A phenylalanine sits on a strand of this ABM domain-containing protein from Alphaproteobacteria, offering a partner both an aromatic ring and an exposed stretch of backbone. Helices and loops around it complete the site for a 74-residue minibinder.

The target: MSKSALYIRHKAKPGRRDDVKRVWEKYARDYVSGSAGLLTYYYCCDDNDPDAVVVFQLAADLTSGQDFVRQPWFADYERETAALLAAPSEFLAATPQWVKGPAA

The starting binder: GPAELAGKVKELKDNIEKMSMGEAEWRLGRIRSDLAHAIVHADDPEDVAAYERSLAILLEVQEPFLKRVEALPQ

Predicted structure:
Amino acid sequence: MSKSALYIRHKAKPGRRDDVKRVWEKYARDYVSGSAGLLTYYYCCDDNDPDAVVVFQLAADLTSGQDFVRQPWFADYERETAALLAAPSEFLAATPQWVKGPAA
Amino acid sequence: GPAELAGKVKELKDNIEKMSMGEAEWRLGRIRSDLAHAIVHADDPEDVAAYERSLAILLEVQEPFLKRVEALPQ
Repeated sequence: MSKSALYIRHKAKPGRRDDVKRVWEKYARDYVSGSAGLLTYYYCCDDNDPDAVVVFQLAADLTSGQDFVRQPWFADYERETAALLAAPSEFLAATPQWVKGPAA
Repeated sequence: GPAELAGKVKELKDNIEKMSMGEAEWRLGRIRSDLAHAIVHADDPEDVAAYERSLAILLEVQEPFLKRVEALPQ
């Protein structure tokens, strides 16, 4: 089974980027922290866009990557996040060809 | 608009069995996110209702896909 990577970009409404982060912390951070199947997870502020969050996620396989959207809190997380966004989130799924570090 | 997102859901529904698992995952997530955003931000109640119908169809498409992923050999 190949590892599965996902790049996500959230463009918040002006001034609401910290609110987007707080919604993620409310619903997702403990899950991500405890997930064995999410090998790497970078939740980042975009240095070039004060309204944007970028996330990079590396999952052990497709099943592990899909577990996130199966969580009972996911619908509430998605709705509360969307309310703070200026545009729909961008997703880019990728299959890693080479990985450096412990997640390799 | 509502017609555009309904079209994307129909295209996914019609083609998901022919897609790779990675492409299906990506399209489901993107369309679901587009619908969640549209539902929250739409002003017209008829548009909201149309987006919600499209979301219901998408979730019906998603459920068999997730069960298929769950059943993959370890």

Every structure and binding effect described here is computed, not measured. The binder meets the site with its second and third helices. Each design adds mutations to the current lead, which at first is the starting binder.

Should G29Y/L59F be considered a downgrade from the current lead? No, it is predicted to be essentially a lateral move. G29, on helix 2, only grazes the target's F91, whereas tyrosine reaches target residues L6, V69, F74 and F91. Position 59, on helix 3, makes no lasting contact either way. Hydrogen bonds to the target's Q66 and T63 and a salt bridge to its R70 disappear, perhaps cancelling the new packing. Neither mutation is kept.

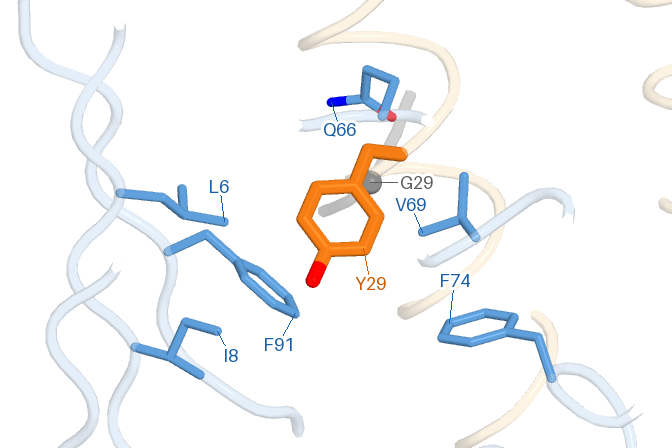
G29Y near target L6, V69, F74 and F91, with the old side chain gray, the new one orange and target residues blue. These views use one predicted model apiece and draw its polar contacts as dashes; the text counts only contacts that most of the models share.

Up, down or flat: predicted binding after H37L/H41I? Far down. Both helix 2 histidines hydrogen-bond to the backbone of the target's L85, and H41 also to that of its A82. Leucine and isoleucine side chains cannot make such bonds, which may be why this design finds no reliable docked position.

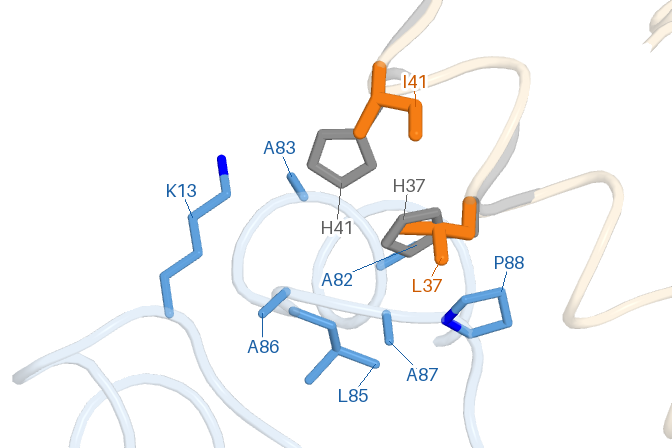
H37L/H41I beside target A82, A83, L85 and P88.

Should R32K/E46A be avoided? Yes, modelled binding drops sharply. R32, on helix 2, lies against the target's V69 and F74 and forms a salt bridge with its E78, while E46 on helix 3 has no stable contact. Lysine keeps the charge but lacks arginine's broad, flat tip, so shape may matter. The placement is too uncertain to confirm that, and E46A could contribute.

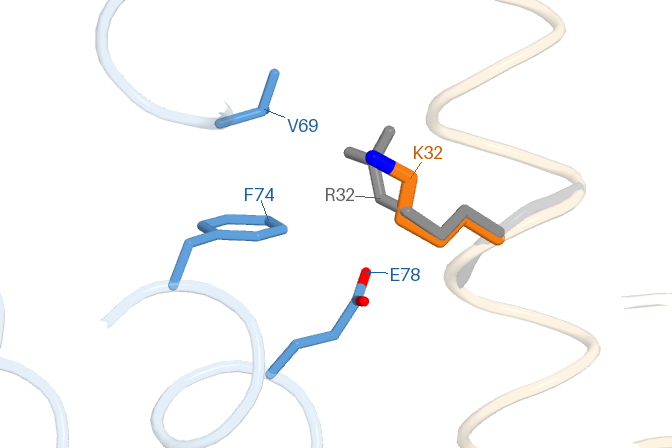
R32K with target V69, F74 and E78.

Is R32M/K67E positive, negative or null for predicted affinity? Strongly negative, most likely, and no convincing complex emerges. Methionine gives up the salt bridge to the target's E78. On helix 3, K67 only brushes the target's R70, making position 32 the likelier culprit.

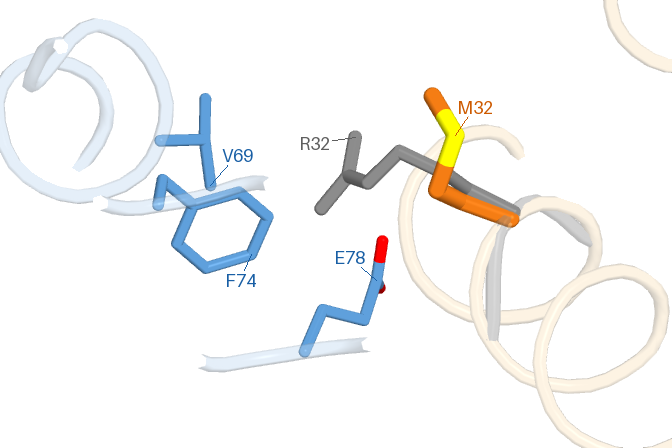
R32M facing target V69, F74 and E78.

Would V40E/V69L count as affinity maturation? No, it badly erodes predicted affinity. V40 on helix 2 rests on the target's A83, and the binder's V69 on helix 3 fits against target L62 and T63. A charge at the first small contact or extra bulk at the second could be responsible, but there is no dependable structure to tell them apart.

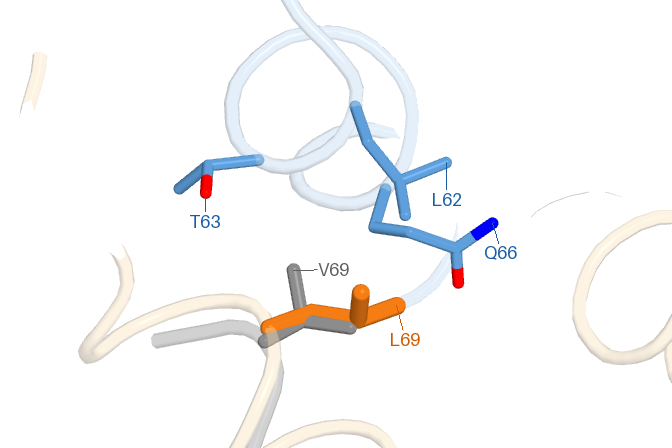
Binder mutation V69L near target L62, T63 and Q66.

Can R32L/H37F out-bind the current lead? No, the prediction is about a tie, so the lead stays. Leucine loses the salt bridge and touches only the target's F74. Phenylalanine trades histidine's hydrogen bond for wider packing on target A82 and the loop from L85 to P88. The binder also shifts, and its E25 pairs with the target's R70. These gains may compensate, so R32 is evidently replaceable in some settings.

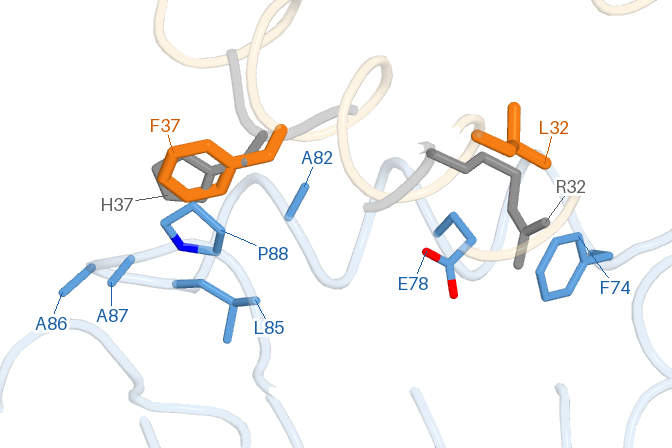
R32L/H37F with target F74, E78, A82 and L85 through P88.

Is R32N/R68K a step down from the current lead? Yes, a large one in the prediction, with no clear binding mode. R68 on helix 3 has no steady partner to lose. Asparagine at 32 is neutral, and probably too short and polar to replace arginine against the target's V69, F74 and E78.

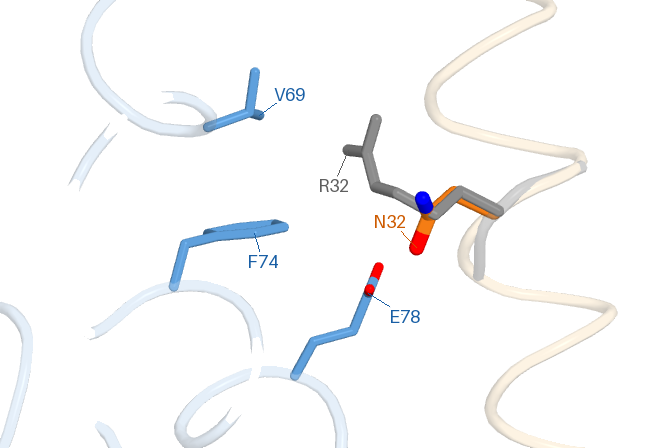
R32N alongside target V69, F74 and E78.

Does computed binding go up, down or stay flat after H37Q/L66E? Down, and the docking becomes uncertain. Glutamine removes the ring that lies on the target's A87 and P88. On helix 3, glutamate replaces a leucine resting against target Q66 and R70. Either loss of packing could explain the drop.

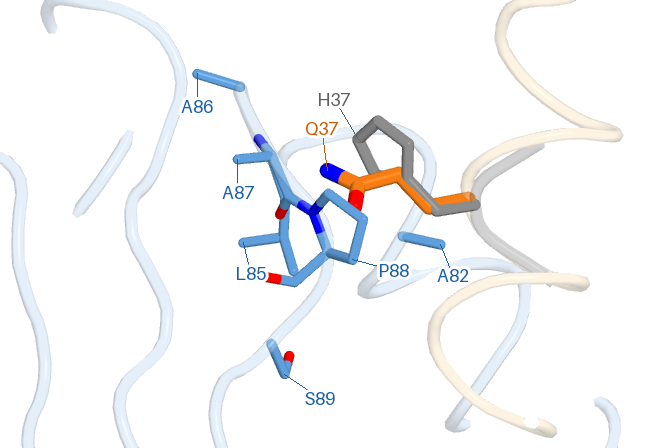
H37Q by target L85, A87 and P88.

Is E25V/R32S one to avoid? Yes, predicted binding falls. Valine on helix 2 cannot keep E25's hydrogen bond to the target's Q66, and serine is too small to span R32's contacts. Without a trustworthy model of the complex, this design alone cannot apportion the blame.

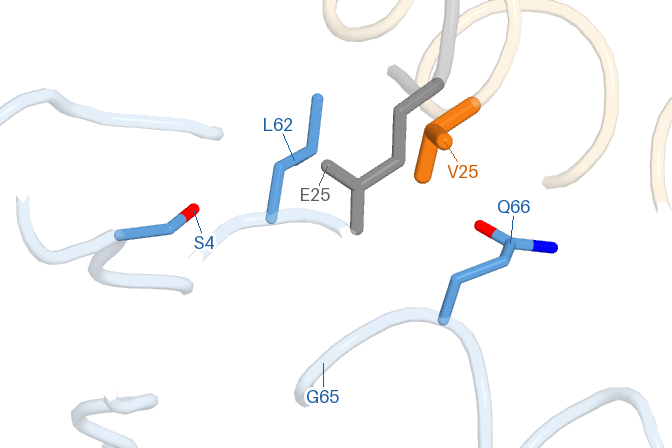
E25V near target S4, L62, G65 and Q66.

How does G22N/E25V rate for predicted affinity: positive, negative or null? Strongly positive, most likely, and it becomes the current lead. V25 packs against the target's L62 and Q66 as glutamate did, minus the hydrogen bond, and a nonpolar side chain plausibly suits that leucine better. N22, early in helix 2, only skims target L62 and T95, while the binder's M21 and W26 lose some packing. The contacts don't fully explain so large a gain, and neither mutation is tested alone. Still, the result points to R32S as the trouble in the previous design.

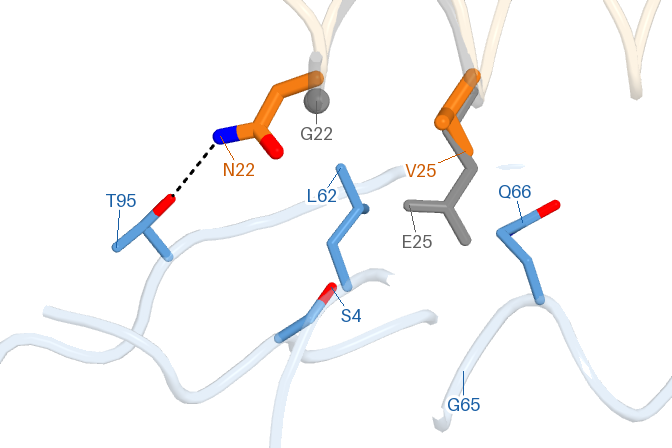
G22N/E25V with target L62, Q66 and T95.

Would R32M/H41L mature the new lead's affinity? No, it is expected to erode it severely, and the binder no longer docks convincingly. The mutations remove the side chains that bond to the target's E78 and L85 backbone. Both positions have figured in earlier losses, though always alongside another mutation.

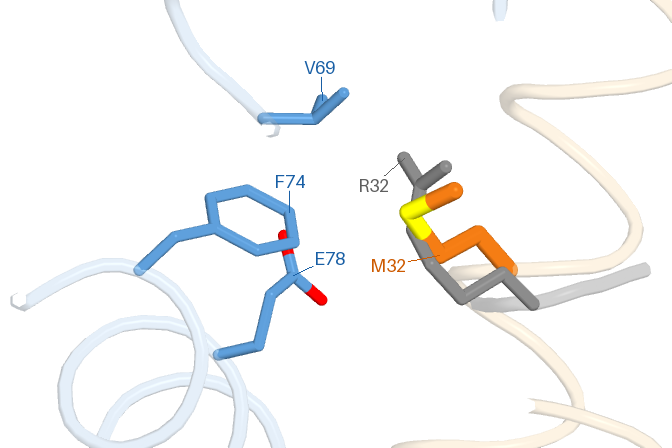
R32M next to target V69, F74 and E78.

Can V40K/H41L bind better than the current lead? No, it is predicted to fall far short, with no settled placement. V40 sits against the target's A82 and A83, and H41 hydrogen-bonds to its L85 backbone. Designs with either charge at 40 have now fared poorly, as have those with an aliphatic residue at 41, so both mutations are suspect.

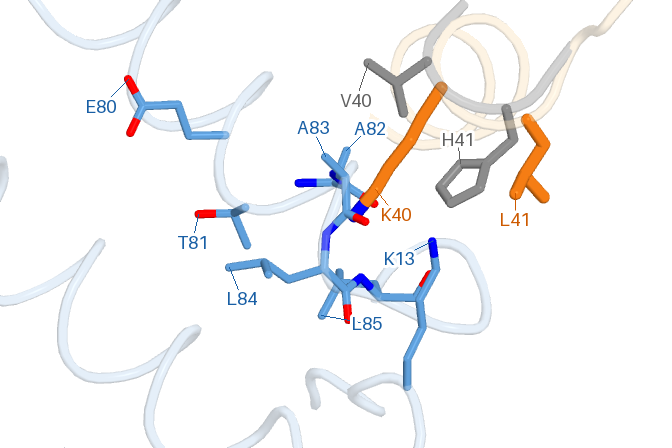
V40K/H41L near target K13, A82, A83 and L85.

Should M21P/A36T be counted as a downgrade? No, it is a predicted upgrade and becomes the current lead. A36, in the middle of helix 2, simply touches the target's E78. Threonine adds a hydrogen bond to that glutamate and packs against target R79 too. Position 21 hardly reaches the target's L62 before or after, so the contacts favor T36 as the explanation, although proline may help by steadying the start of the helix.

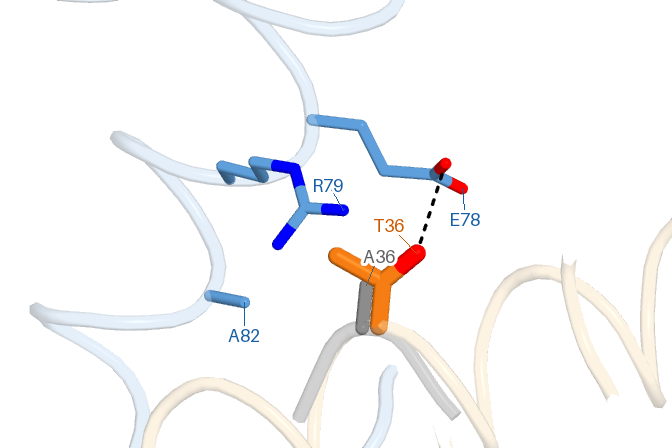
A36T with target E78, R79 and A82.

Up, down or flat: modelled binding after D34E/P73E? Up, and both mutations carry forward. The longer E34 on helix 2 turns a glancing touch on the target's P88 into packing. At the end of helix 3, where proline had no steady contact, E73 hydrogen-bonds to the backbone of target L62 and T63 and to the T63 side chain. Exposed backbone amides at the start of a helix suit a carboxylate, which may outweigh repulsion from the target's nearby D61. The binder's S33 and H41 also gain hydrogen bonds, to target S89 and K13 respectively.

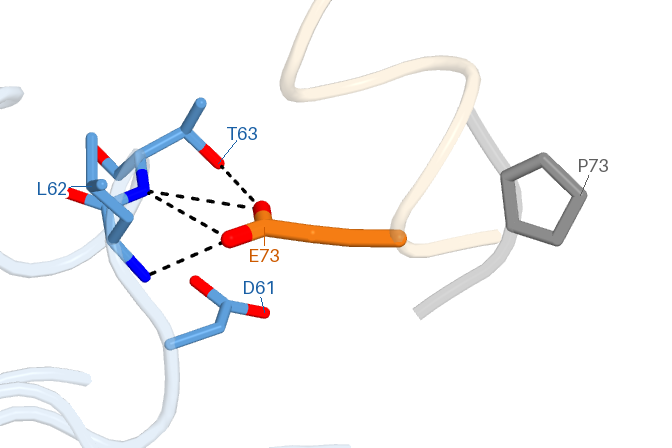
P73E beside target D61, L62 and T63.

Should W26T/R30N be avoided? No, it boosts predicted binding and takes over as the current lead. W26 packs against the target's F91 and bonds to its backbone, while R30 bonds to the backbone of target P88 and S89. Afterwards, N30 takes on both jobs at F91, and T26 bonds to the backbone of target A93. Shorter polar side chains may let helix 2 sit more snugly along the strand, consistent with new packing by the binder's N22 and S33.

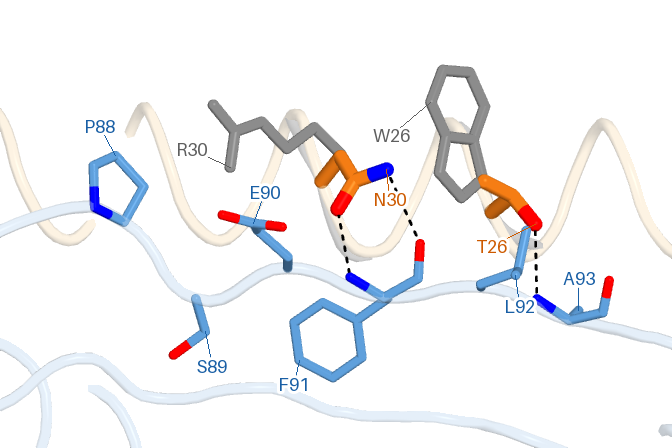
W26T/R30N along target P88 through A93.

Is H37Y/V69E positive, negative or null for computed affinity? Null, most likely, so the lead is unchanged. Tyrosine keeps a ring on the target's loop and adds a hydrogen bond to its A86 backbone. Meanwhile, binder position 69 loses touch with target T63, and the binder's H41 lets go of target K13. Gains and losses may simply balance.

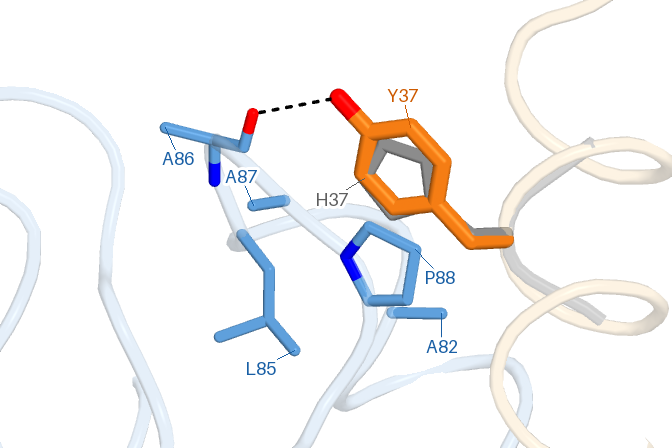
H37Y with target A82 and L85 through P88.

Would E63A/K67R be an affinity-maturing change? No, predicted affinity stays flat and the pair is not kept. Alanine removes a salt bridge from helix 3 to the target's R70, which position 67 only grazes as either lysine or arginine. That bridge seems dispensable, perhaps because the binder's E70 pairs with the same arginine.

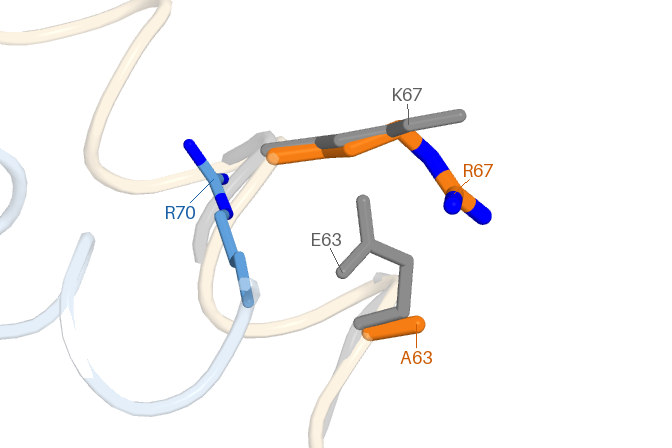
E63A/K67R near target R70.

The best design overall carries G22N/E25V, M21P/A36T, D34E/P73E and W26T/R30N. It is predicted to bind far better than the start, with a confidently modelled interface.

Its sequence: GPAELAGKVKELKDNIEKMSPNEAVTRLGNIRSELTHAIVHADDPEDVAAYERSLAILLEVQEPFLKRVEALEQ

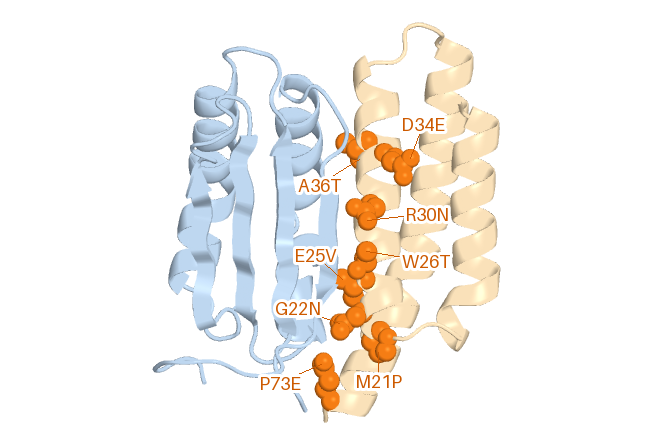
The whole final complex, with the target pale blue, the binder pale orange and side chains that differ from the start as orange spheres.

So what does this target want? Bearing in mind that the mutations come in pairs, the predictions favor a helix 2 that uses short polar side chains, T26, N30 and S33, to hydrogen-bond to the target's backbone at A93, F91 and S89. Nearby they favor N22 with a nonpolar V25 against the target's L62, and E34 against its P88. The target's E78 is best served by arginine at binder position 32 and threonine at 36. Position 37 appears to want a ring, whether histidine, phenylalanine or tyrosine, with a small nonpolar residue at 40 and a hydrogen-bonding histidine at 41. On helix 3, the favored binder keeps hydrophobic L66 and V69 and offers E73 to the target's L62 and T63 backbone.

The predictions argue against a charge at binder position 40, an aliphatic residue at 41 and losing the ring at 37. They also discourage replacing R32, which is tolerated only as leucine paired with H37F, in a shifted pose.